# Antibody Fv variants against a Methanobrevibacter FeoA family protein

The target was a FeoA family protein from Methanobrevibacter.

Target sequence (residues written without a prefix): MKRTLTDAKPGETVKLVKFHDTGNVDLRRHLLGMGFVKGAEITIKKVATLGDPIEMSIKGYDVCLRKEEAENIEIK

Starting Fv (heavy chain H:, light chain L:, each numbered sequentially): VH: QVQLVESGGGVVKPGGSLRVSCVVSGFTFSRSIMHWVRQAPGKGLEWVSSIIGKGAIKNYAESVKGRFTISRDNAKNSLYLQMNSLRAEDTAVYYCARGNMRSVREPWLDPWGQGTLVTVSS VL: QAVVTQPPSVSGAPGQRVIISCTGSGSYIGPGNYVHWYQQLPGTAPKLLIYGNNKRPSGVPDRFSGSKSGTSASLAITGLQAEDEADYYCQSLGEPLVLVFGGGTKLTVL

Predicted starting complex, target first:
């Protein structure tokens, strides 16, 4: 039972473990280019009412992800 | 109220250098993605550069790589673009803009500053 | 040549509907990508008009609308008014954080 970024609650700080293999190479490239790398610390700031988008902090800046993007990111 | 005010434009000779600045207020600058976009007279918009965080991630248009450096001073709420080895084709109005997104795949620009004109002329 | 293309110009009479297209490859406008639109009135800075394909920021009239299908996005302006005479730019994303603008469309109100 692996946690994904969608399982983290507002205020929680987690570390990125890996991307799940979904075949979406393009999304992975964009995540990597924005600093979503193995070992990156991510702090969840806000989750919108429907769970989408998820606002977070990574590498000292704020970014949003959609639920479908975040669910492919394994954390610890 | 969010404000972006560019300054530092002027006339410079080919091969010269110039730094343009953007001073911001009304949002948390230190945590925002910022961009430079330029527009040559009578031409369209061209993205120039982006900066994230304390400068850990910077991206440049191919046409300016190696000549332009984006930077920021979060304590002064200021964004900079250092332009070296200037060419005639760098003549443009330079706009700063705040980055927004709902996803890493969906960045857009809002708001924009008023722009500052850089003219590269002999 | 812009990798995302727009017609150089469009025109319409007051009250009419005009459509401005924005076309690119699937890596710029296809599934999973989003198109934004900016209005630039003469002598002014660009202003956000539409974001996320079809969303209007506060203050933008509902006669402006956006859509995306396949590798094409469209800005529709209904009830055309003289003050709509401006340049319109679409914007998408290329490589990570590499923003890509269309070449722009000059709208003339006849």
């Amino acid at each position: 039972m692996k946690r994904t970024l969608t399982d983290a609650k507002p205020g929680e700080t987690v570390k990125l473990v890996k991307f799940h293999d979904t075949g979406n190479v393009d999304l992975r490239r964009h995540l990597l280019g924005m600093g979503f790398v193995k070992g990156a610390e991510i702090t969840i700031k806000k989750v919108a009412t429907l769970g989408d988008p998820i606002e977070m902090s990574i590498k000292g800046y704020d970014v949003c992800l959609r639920k479908e993007e975040a669910e492919n990111i394994e954390i610890k | 109220q969010v404000q972006l005010v560019e300054s530092g434009g002027g006339v410079v000779k080919p091969g010269g250098s110039l730094r343009v600045s953007c001073v911001v207020s009304g949002f948390t600058f230190s945590r925002s993605i910022m961009h430079w976009v330029r527009q040559a007279p009578g031409k369209g918009l061209e993205w120039v550069s982006s900066i994230i965080g304390k400068g850990a991630i910077k991206n440049y248009a191919e046409s300016v790589k190696g000549r332009f450096t984006i930077s920021r001073d979060n304590a002064k709420n200021s964004l900079y673009l250092q332009m070296n080895s200037l060419r005639a084709e760098d003549t443009a109005v330079y706009y700063c803009a705040r980055g927004n997104m709902r996803s890493v795949r969906e960045p857009w620009l809002d708001p924009w500053g008023q722009g500052t004109l850089v003219t590269v002329s002999s | 040549q812009a990798v995302v293309t727009q017609p150089p110009s469009v025109s319409g009479a007051p009250g009419q509907r005009v459509i401005i297209s924005c076309t690119g490859s699937g890596s710029y406008i296809g599934p999973g990508n989003y198109v934004h639109w900016y209005q630039q009135l003469p002598g002014t800075a660009p202003k956000l008009l539409i974001y996320g394909n079809n969303k209007r920021p506060s203050g933008v009239p509902d006669r402006f609308s956006g859509s995306k299908s396949g590798t094409s996005a469209s800005l529709a302006i209904t009830g055309l008014q003289a003050e709509d005479e401006a340049d319109y730019y679409c914007q998408s994303l290329g490589e990570p954080l590499v923003l890509v603008f269309g070449g722009g469309t000059k709208l003339t109100v006849l």

All structures and outcomes here were computed, and none was tested by experiment.

## Variant 1: H:R105F

H:R105F, in CDR-H3, was predicted to bind worse than the starting design. The arginine had rested against target D26, L27 and H30 and formed a salt bridge with D26. Phenylalanine covered the same helical residues but could not pair with the acid, which probably contributed to the drop. Elsewhere, H:R102 gained a backbone hydrogen bond with target R66, while L:Y34 lost R66 and H:V104 lost target L65. The starting design remained the baseline.

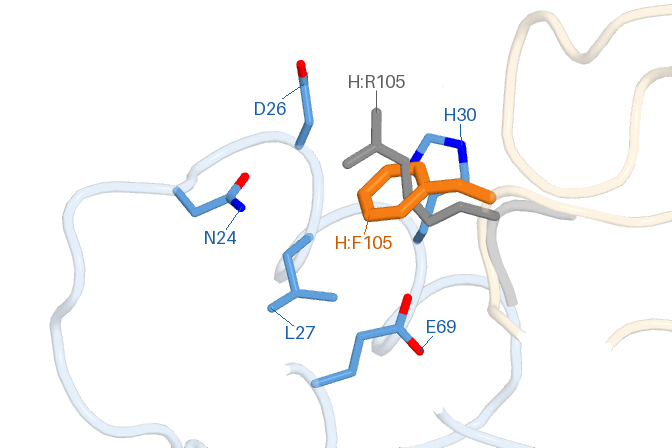
H:R105F beside target D26, L27 and H30, with the old side chain gray, the new one orange and target residues blue. Only one of the repeated predictions is pictured each time, with dashes for its possible hydrogen bonds; the text follows the consensus of the predictions, so the two can differ.

## Variant 2: H:A56S

H:A56S, in CDR-H2, ranked about level with the baseline. Neither alanine nor serine made a lasting contact with the target, so the added hydroxyl apparently had no partner there. The mutation was not kept.

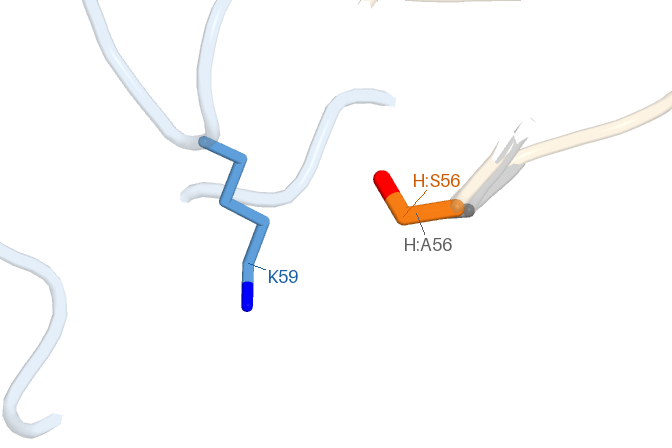
H:A56S near target K59.

## Variant 3: H:R31E, H:G53E and L:L97I

Together, H:R31E, H:G53E and L:L97I came out far behind in the prediction. The variant could not be placed reliably on the target, leaving only the old contacts to reason from.

H:R31, in CDR-H1, had formed a hydrogen bond with target S57 and a salt bridge with D62. A glutamate might repel D62, even with the positive target K45 nearby. H:G53 had grazed target K59 and Y61, where there may have been little room for a side chain, and L:L97, in CDR-L3, had leaned on target M34. No single mutation could be blamed, and the baseline stood.

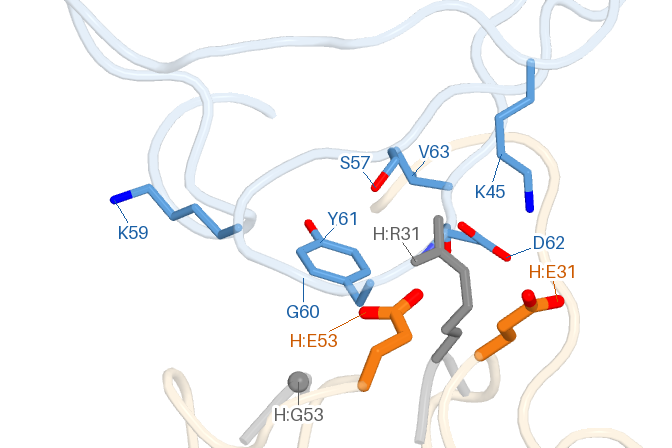
H:R31E and H:G53E overlaid on the baseline pose, near target K45, S57, K59, Y61 and D62.

## Variant 4: H:K54D and L:P96A

The variant carrying H:K54D and L:P96A was predicted to bind better. H:K54, in CDR-H2, had made no stable contact. The aspartate settled against K59 in a target loop, forming a salt bridge and a backbone hydrogen bond. Replacing a positive charge with a negative one beside a lysine plausibly let the loops approach. In CDR-L3, the proline had touched target H30 and G33, whereas alanine retained only G33.

New backbone hydrogen bonds also joined H:S32 to target G60 and H:R102 to target C64. H:I52 traded target M34 for K59, and H:R31 lost its packing and backbone bond with D62 but kept the salt bridge. Neither mutation was tried alone, and both entered the new baseline.

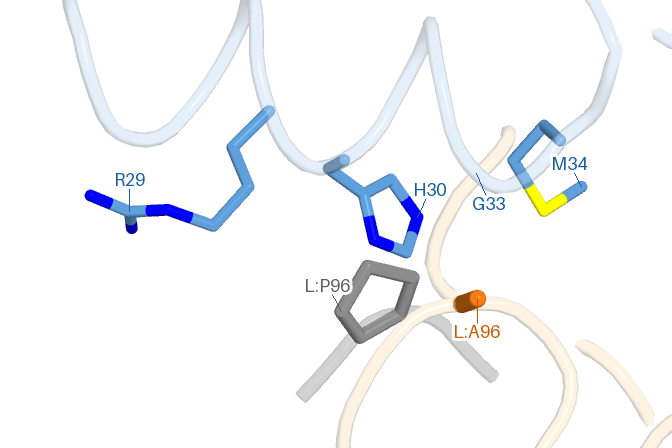
L:P96A beside target R29, H30, G33 and M34.

## Variant 5: H:R31I, H:A56F and L:L97E

H:R31I, H:A56F and L:L97E ranked far lower as a set. No dependable complex emerged to show their contacts. Isoleucine could not have reproduced the polar bonds of H:R31 with target S57 and D62. Phenylalanine added bulk where H:A56 had only brushed target K59, and glutamate put a charge where L:L97 had met the hydrophobic target M34. Any of these could have contributed, and none was kept.

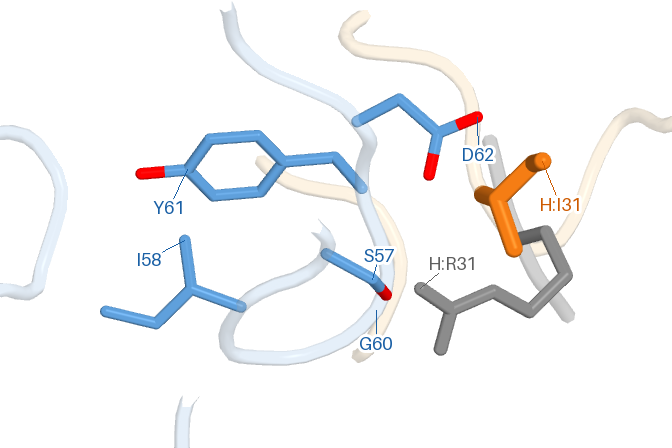
H:R31I near target S57, Y61 and D62.

## Variant 6: L:L97V

By the model, L:L97V alone made the Fv far less likely to bind. Valine still reached target M34 and also touched G33, as did H:I57, while H:N59 gained a hydrogen bond to the G33 backbone. However, H:S32 lost its backbone bond with target G60, and H:D54 lost its salt bridge with K59.

The shorter, branched side chain may have shifted how the Fv sat on the target, although the contacts did not clearly explain so large a drop. The baseline kept its leucine.

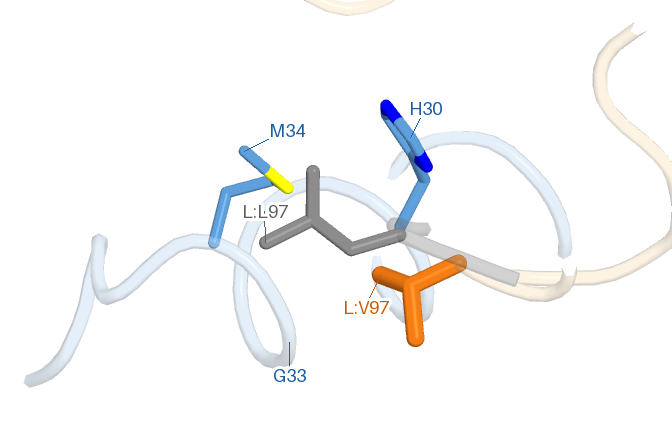
L:L97V near target H30, G33 and M34, with the old binder overlaid on the new pose.

## Variant 7: H:D54N, H:R102K and H:R105P

Combining H:D54N, H:R102K and H:R105P was expected to hurt binding greatly, and the variant's position on the target was left uncertain. Asparagine removed the charge that had paired with target K59. H:R102 had bonded to target C64 through its backbone, which lysine could in principle also do. H:R105 had lain against target H30, and proline, which restricts the backbone and lacks an amide hydrogen, might have reshaped CDR-H3. These effects could not be separated, and the baseline was unchanged.

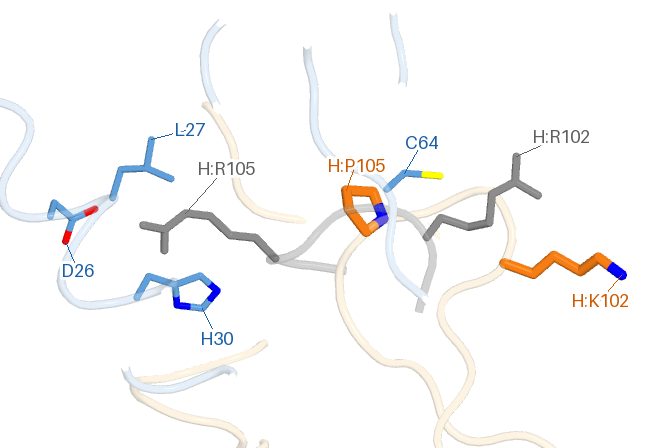
H:R105P and H:R102K overlaid on the baseline pose, near target D26, L27, H30 and C64.

## Variant 8: H:I52T, H:S103N and H:E106D

H:I52T, H:S103N and H:E106D together came out ahead in the prediction. Their own contacts hardly changed. H:T52 sat against target K59 and Y61 as the isoleucine had, H:N103 skimmed target V63 and C64 like the serine, and neither acid at H:106 engaged the target consistently.

Around them, H:M101 gained target Y61, and H:V104 exchanged target V63 for M34. H:D54 lost its salt bridge with K59, so that pairing was evidently dispensable here. Better seating of the hydrophobic CDR-H3 residues was a possible explanation, though no one mutation could be credited. All three were carried into the baseline.

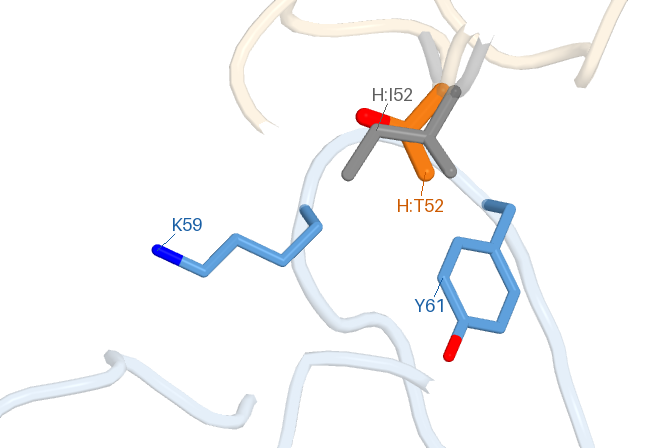
H:I52T beside target K59 and Y61.

## Variant 9: H:D54N and H:A56V

With H:D54N and H:A56V, the Fv was predicted to bind far worse, and no trustworthy binding arrangement was found. H:D54 had rested on target K59 and shared a backbone hydrogen bond with it, while H:A56 had only just reached that lysine. Asparagine is close to aspartate in size, so the charge may have mattered even without a steady salt bridge. Alternatively, valine may have crowded the loop. Both mutations were dropped.

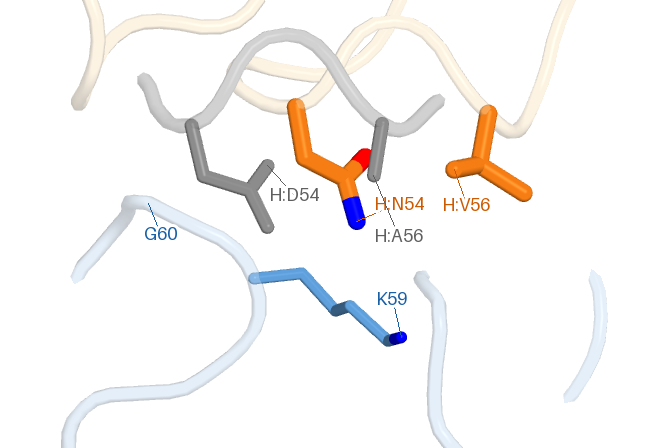
H:D54N and H:A56V near target K59 and G60.

## Variant 10: H:D54Y

H:D54Y on its own ranked far below the baseline. The aspartate's close fit and backbone bond with target K59 gave way to a complex too uncertain to read. This isolated the position as a sensitive one, perhaps because a large neutral ring could offer neither the compact shape nor the charge that suited the target loop. H:D54 stayed.

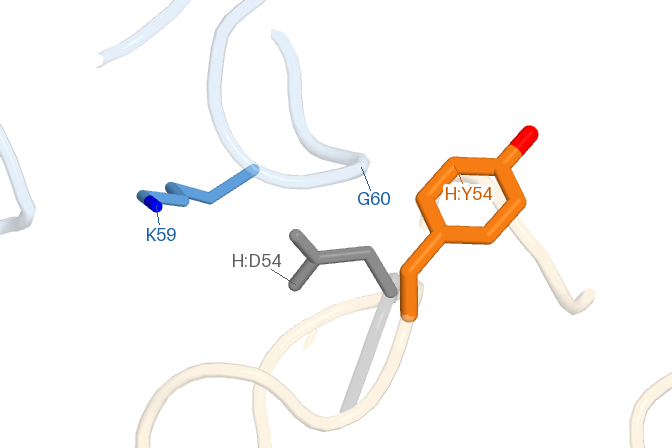
H:D54Y overlaid on the baseline pose, near target K59 and G60.

## Variant 11: H:D54T and H:V104Y

The pair H:D54T and H:V104Y fell far behind in the prediction, with no reliable placement on the target. Threonine removed the acid beside target K59. H:V104 had nestled among target H30, L31 and M34 and made a backbone hydrogen bond to H30, in a space that may have been too tight for tyrosine. Either mutation could have been responsible, and the baseline held.

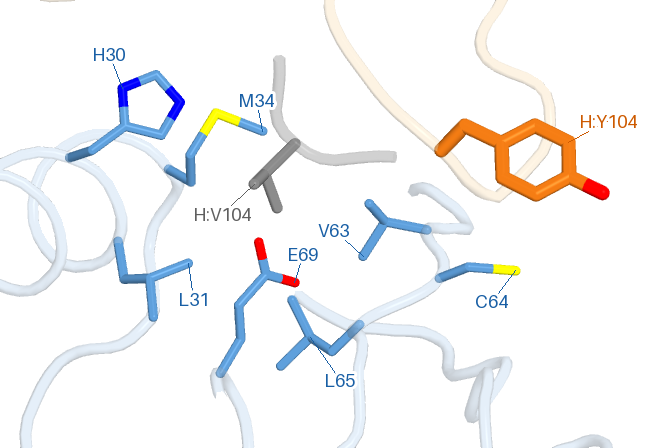
H:V104Y overlaid on the baseline pose, among target H30, L31, M34 and V63.

## Variant 12: H:V104Y and L:L97E

H:V104Y with L:L97E was much less likely to bind, by the model. Tyrosine kept the valine's contacts with target H30 and L31, reached L27 and E69, and hydrogen-bonded to D26, but it lacked the M34 contact and the backbone bond to H30. The glutamate lay against target H30 and M34 and hydrogen-bonded to H30, while L:A96 lost target G33.

The new polar bonds apparently did not repay the cost of disturbing the hydrophobic packing around M34 or placing a charge beside it. Neither mutation was retained.

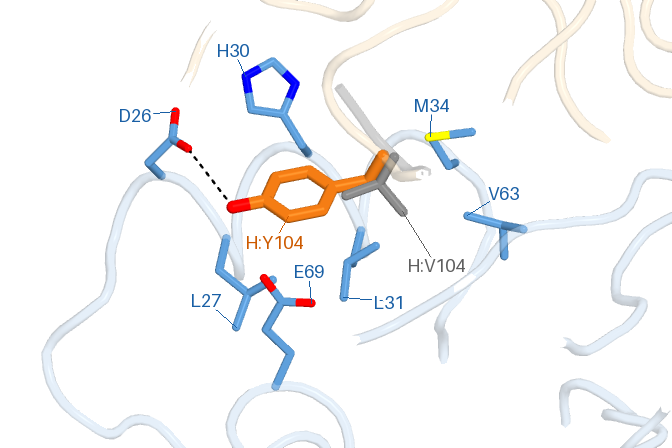
H:V104Y among target D26, L27, H30, L31, M34 and E69.

## Variant 13: H:R102Y

H:R102Y was expected to hurt binding severely, and its complex could not be modelled with confidence. The arginine's steady contact had been a backbone hydrogen bond with C64 in a target strand. Tyrosine has the same backbone, so that contact did not explain the result. The lost charge or the rigid ring may have altered CDR-H3. The baseline kept H:R102.

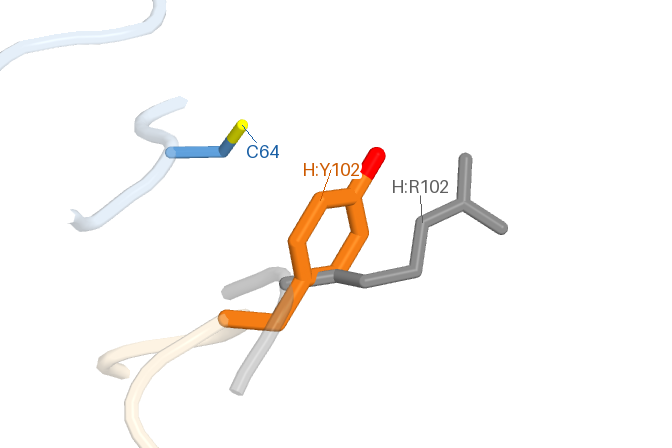
H:R102Y overlaid on the baseline pose, near target C64.

## Variant 14: H:R102K

H:R102K left the predicted binding about the same. Lysine preserved the backbone hydrogen bond with target C64. Set beside the tyrosine result, this suggested that a long, flexible, positive side chain suited the position, with no special need for arginine. The baseline did not change.

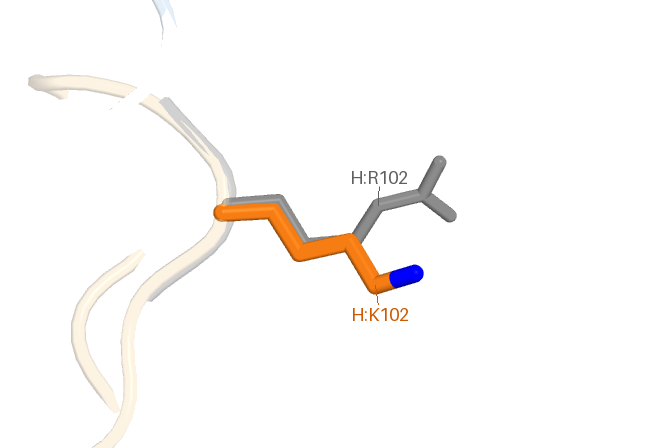
H:R102K, with no target residue near enough to be drawn.

## Variant 15: L:E95G

L:E95G, in CDR-L3, ranked higher than the baseline. The glutamate had paired with target R29 in the starting design but no longer had a stable partner, and glycine only grazed target H30. Direct contacts therefore explained little. Removing an unpaired charge or loosening the backbone may have helped L:A96 and L:L97 settle against the target helix. The mutation was kept.

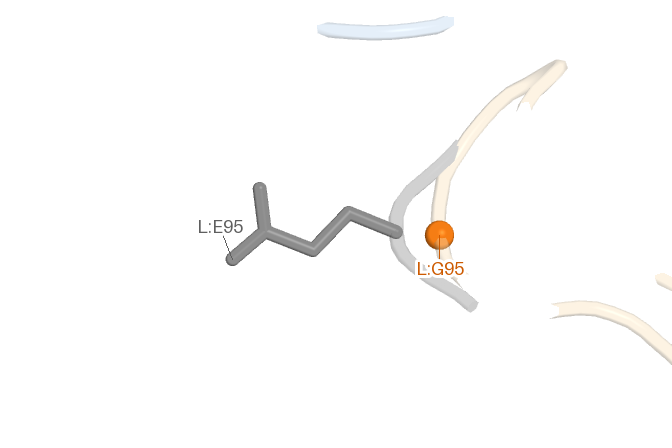
L:E95G, with no target residue within drawing range.

## The design with H:I52T, H:K54D, H:S103N, H:E106D, L:E95G and L:P96A

Variant 15 was the best design overall. It was predicted to bind far better than the starting Fv, and its interface was modelled with confidence.

Final sequence: VH: QVQLVESGGGVVKPGGSLRVSCVVSGFTFSRSIMHWVRQAPGKGLEWVSSITGDGAIKNYAESVKGRFTISRDNAKNSLYLQMNSLRAEDTAVYYCARGNMRNVRDPWLDPWGQGTLVTVSS VL: QAVVTQPPSVSGAPGQRVIISCTGSGSYIGPGNYVHWYQQLPGTAPKLLIYGNNKRPSGVPDRFSGSKSGTSASLAITGLQAEDEADYYCQSLGGALVLVFGGGTKLTVL

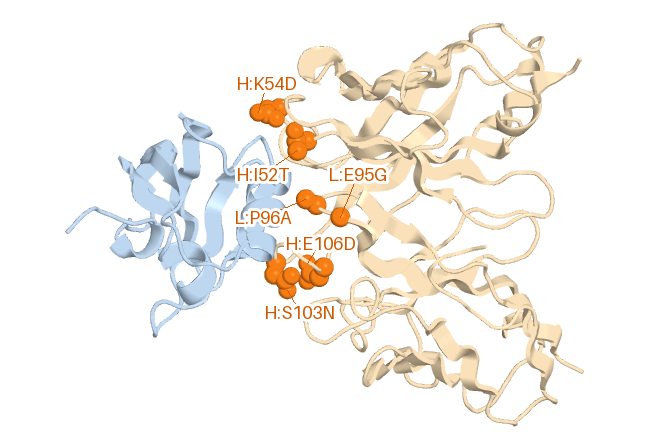
The whole final complex, with the target pale blue, the binder pale orange and side chains that differ from the start as orange spheres.

## What the predictions favored

At the target's H30, L31 and M34 helix and neighboring Y61 and V63, the predictions favored moderately sized hydrophobic side chains: H:V104, H:M101, H:I33 and L:L97. Small residues at L:95 and L:96 accompanied them, and H:R105 supplied a positive partner for target D26.

Along the target's K59 loop and adjoining strand, they favored backbone hydrogen bonds from H:S32, H:G53, H:D54 and H:R102, with H:T52 against K59 and Y61 and H:R31 pairing with S57 and D62. Aspartate fared best at H:54, and either arginine or lysine served at H:102.

The predictions argued against aromatic replacements at H:54, H:102 and H:105, and against shortening L:L97 to valine. Tyrosine at H:104, glutamate at L:97 or H:53, proline at H:105 and loss of H:R31 also looked unfavorable, although these were seen only in combination with other mutations.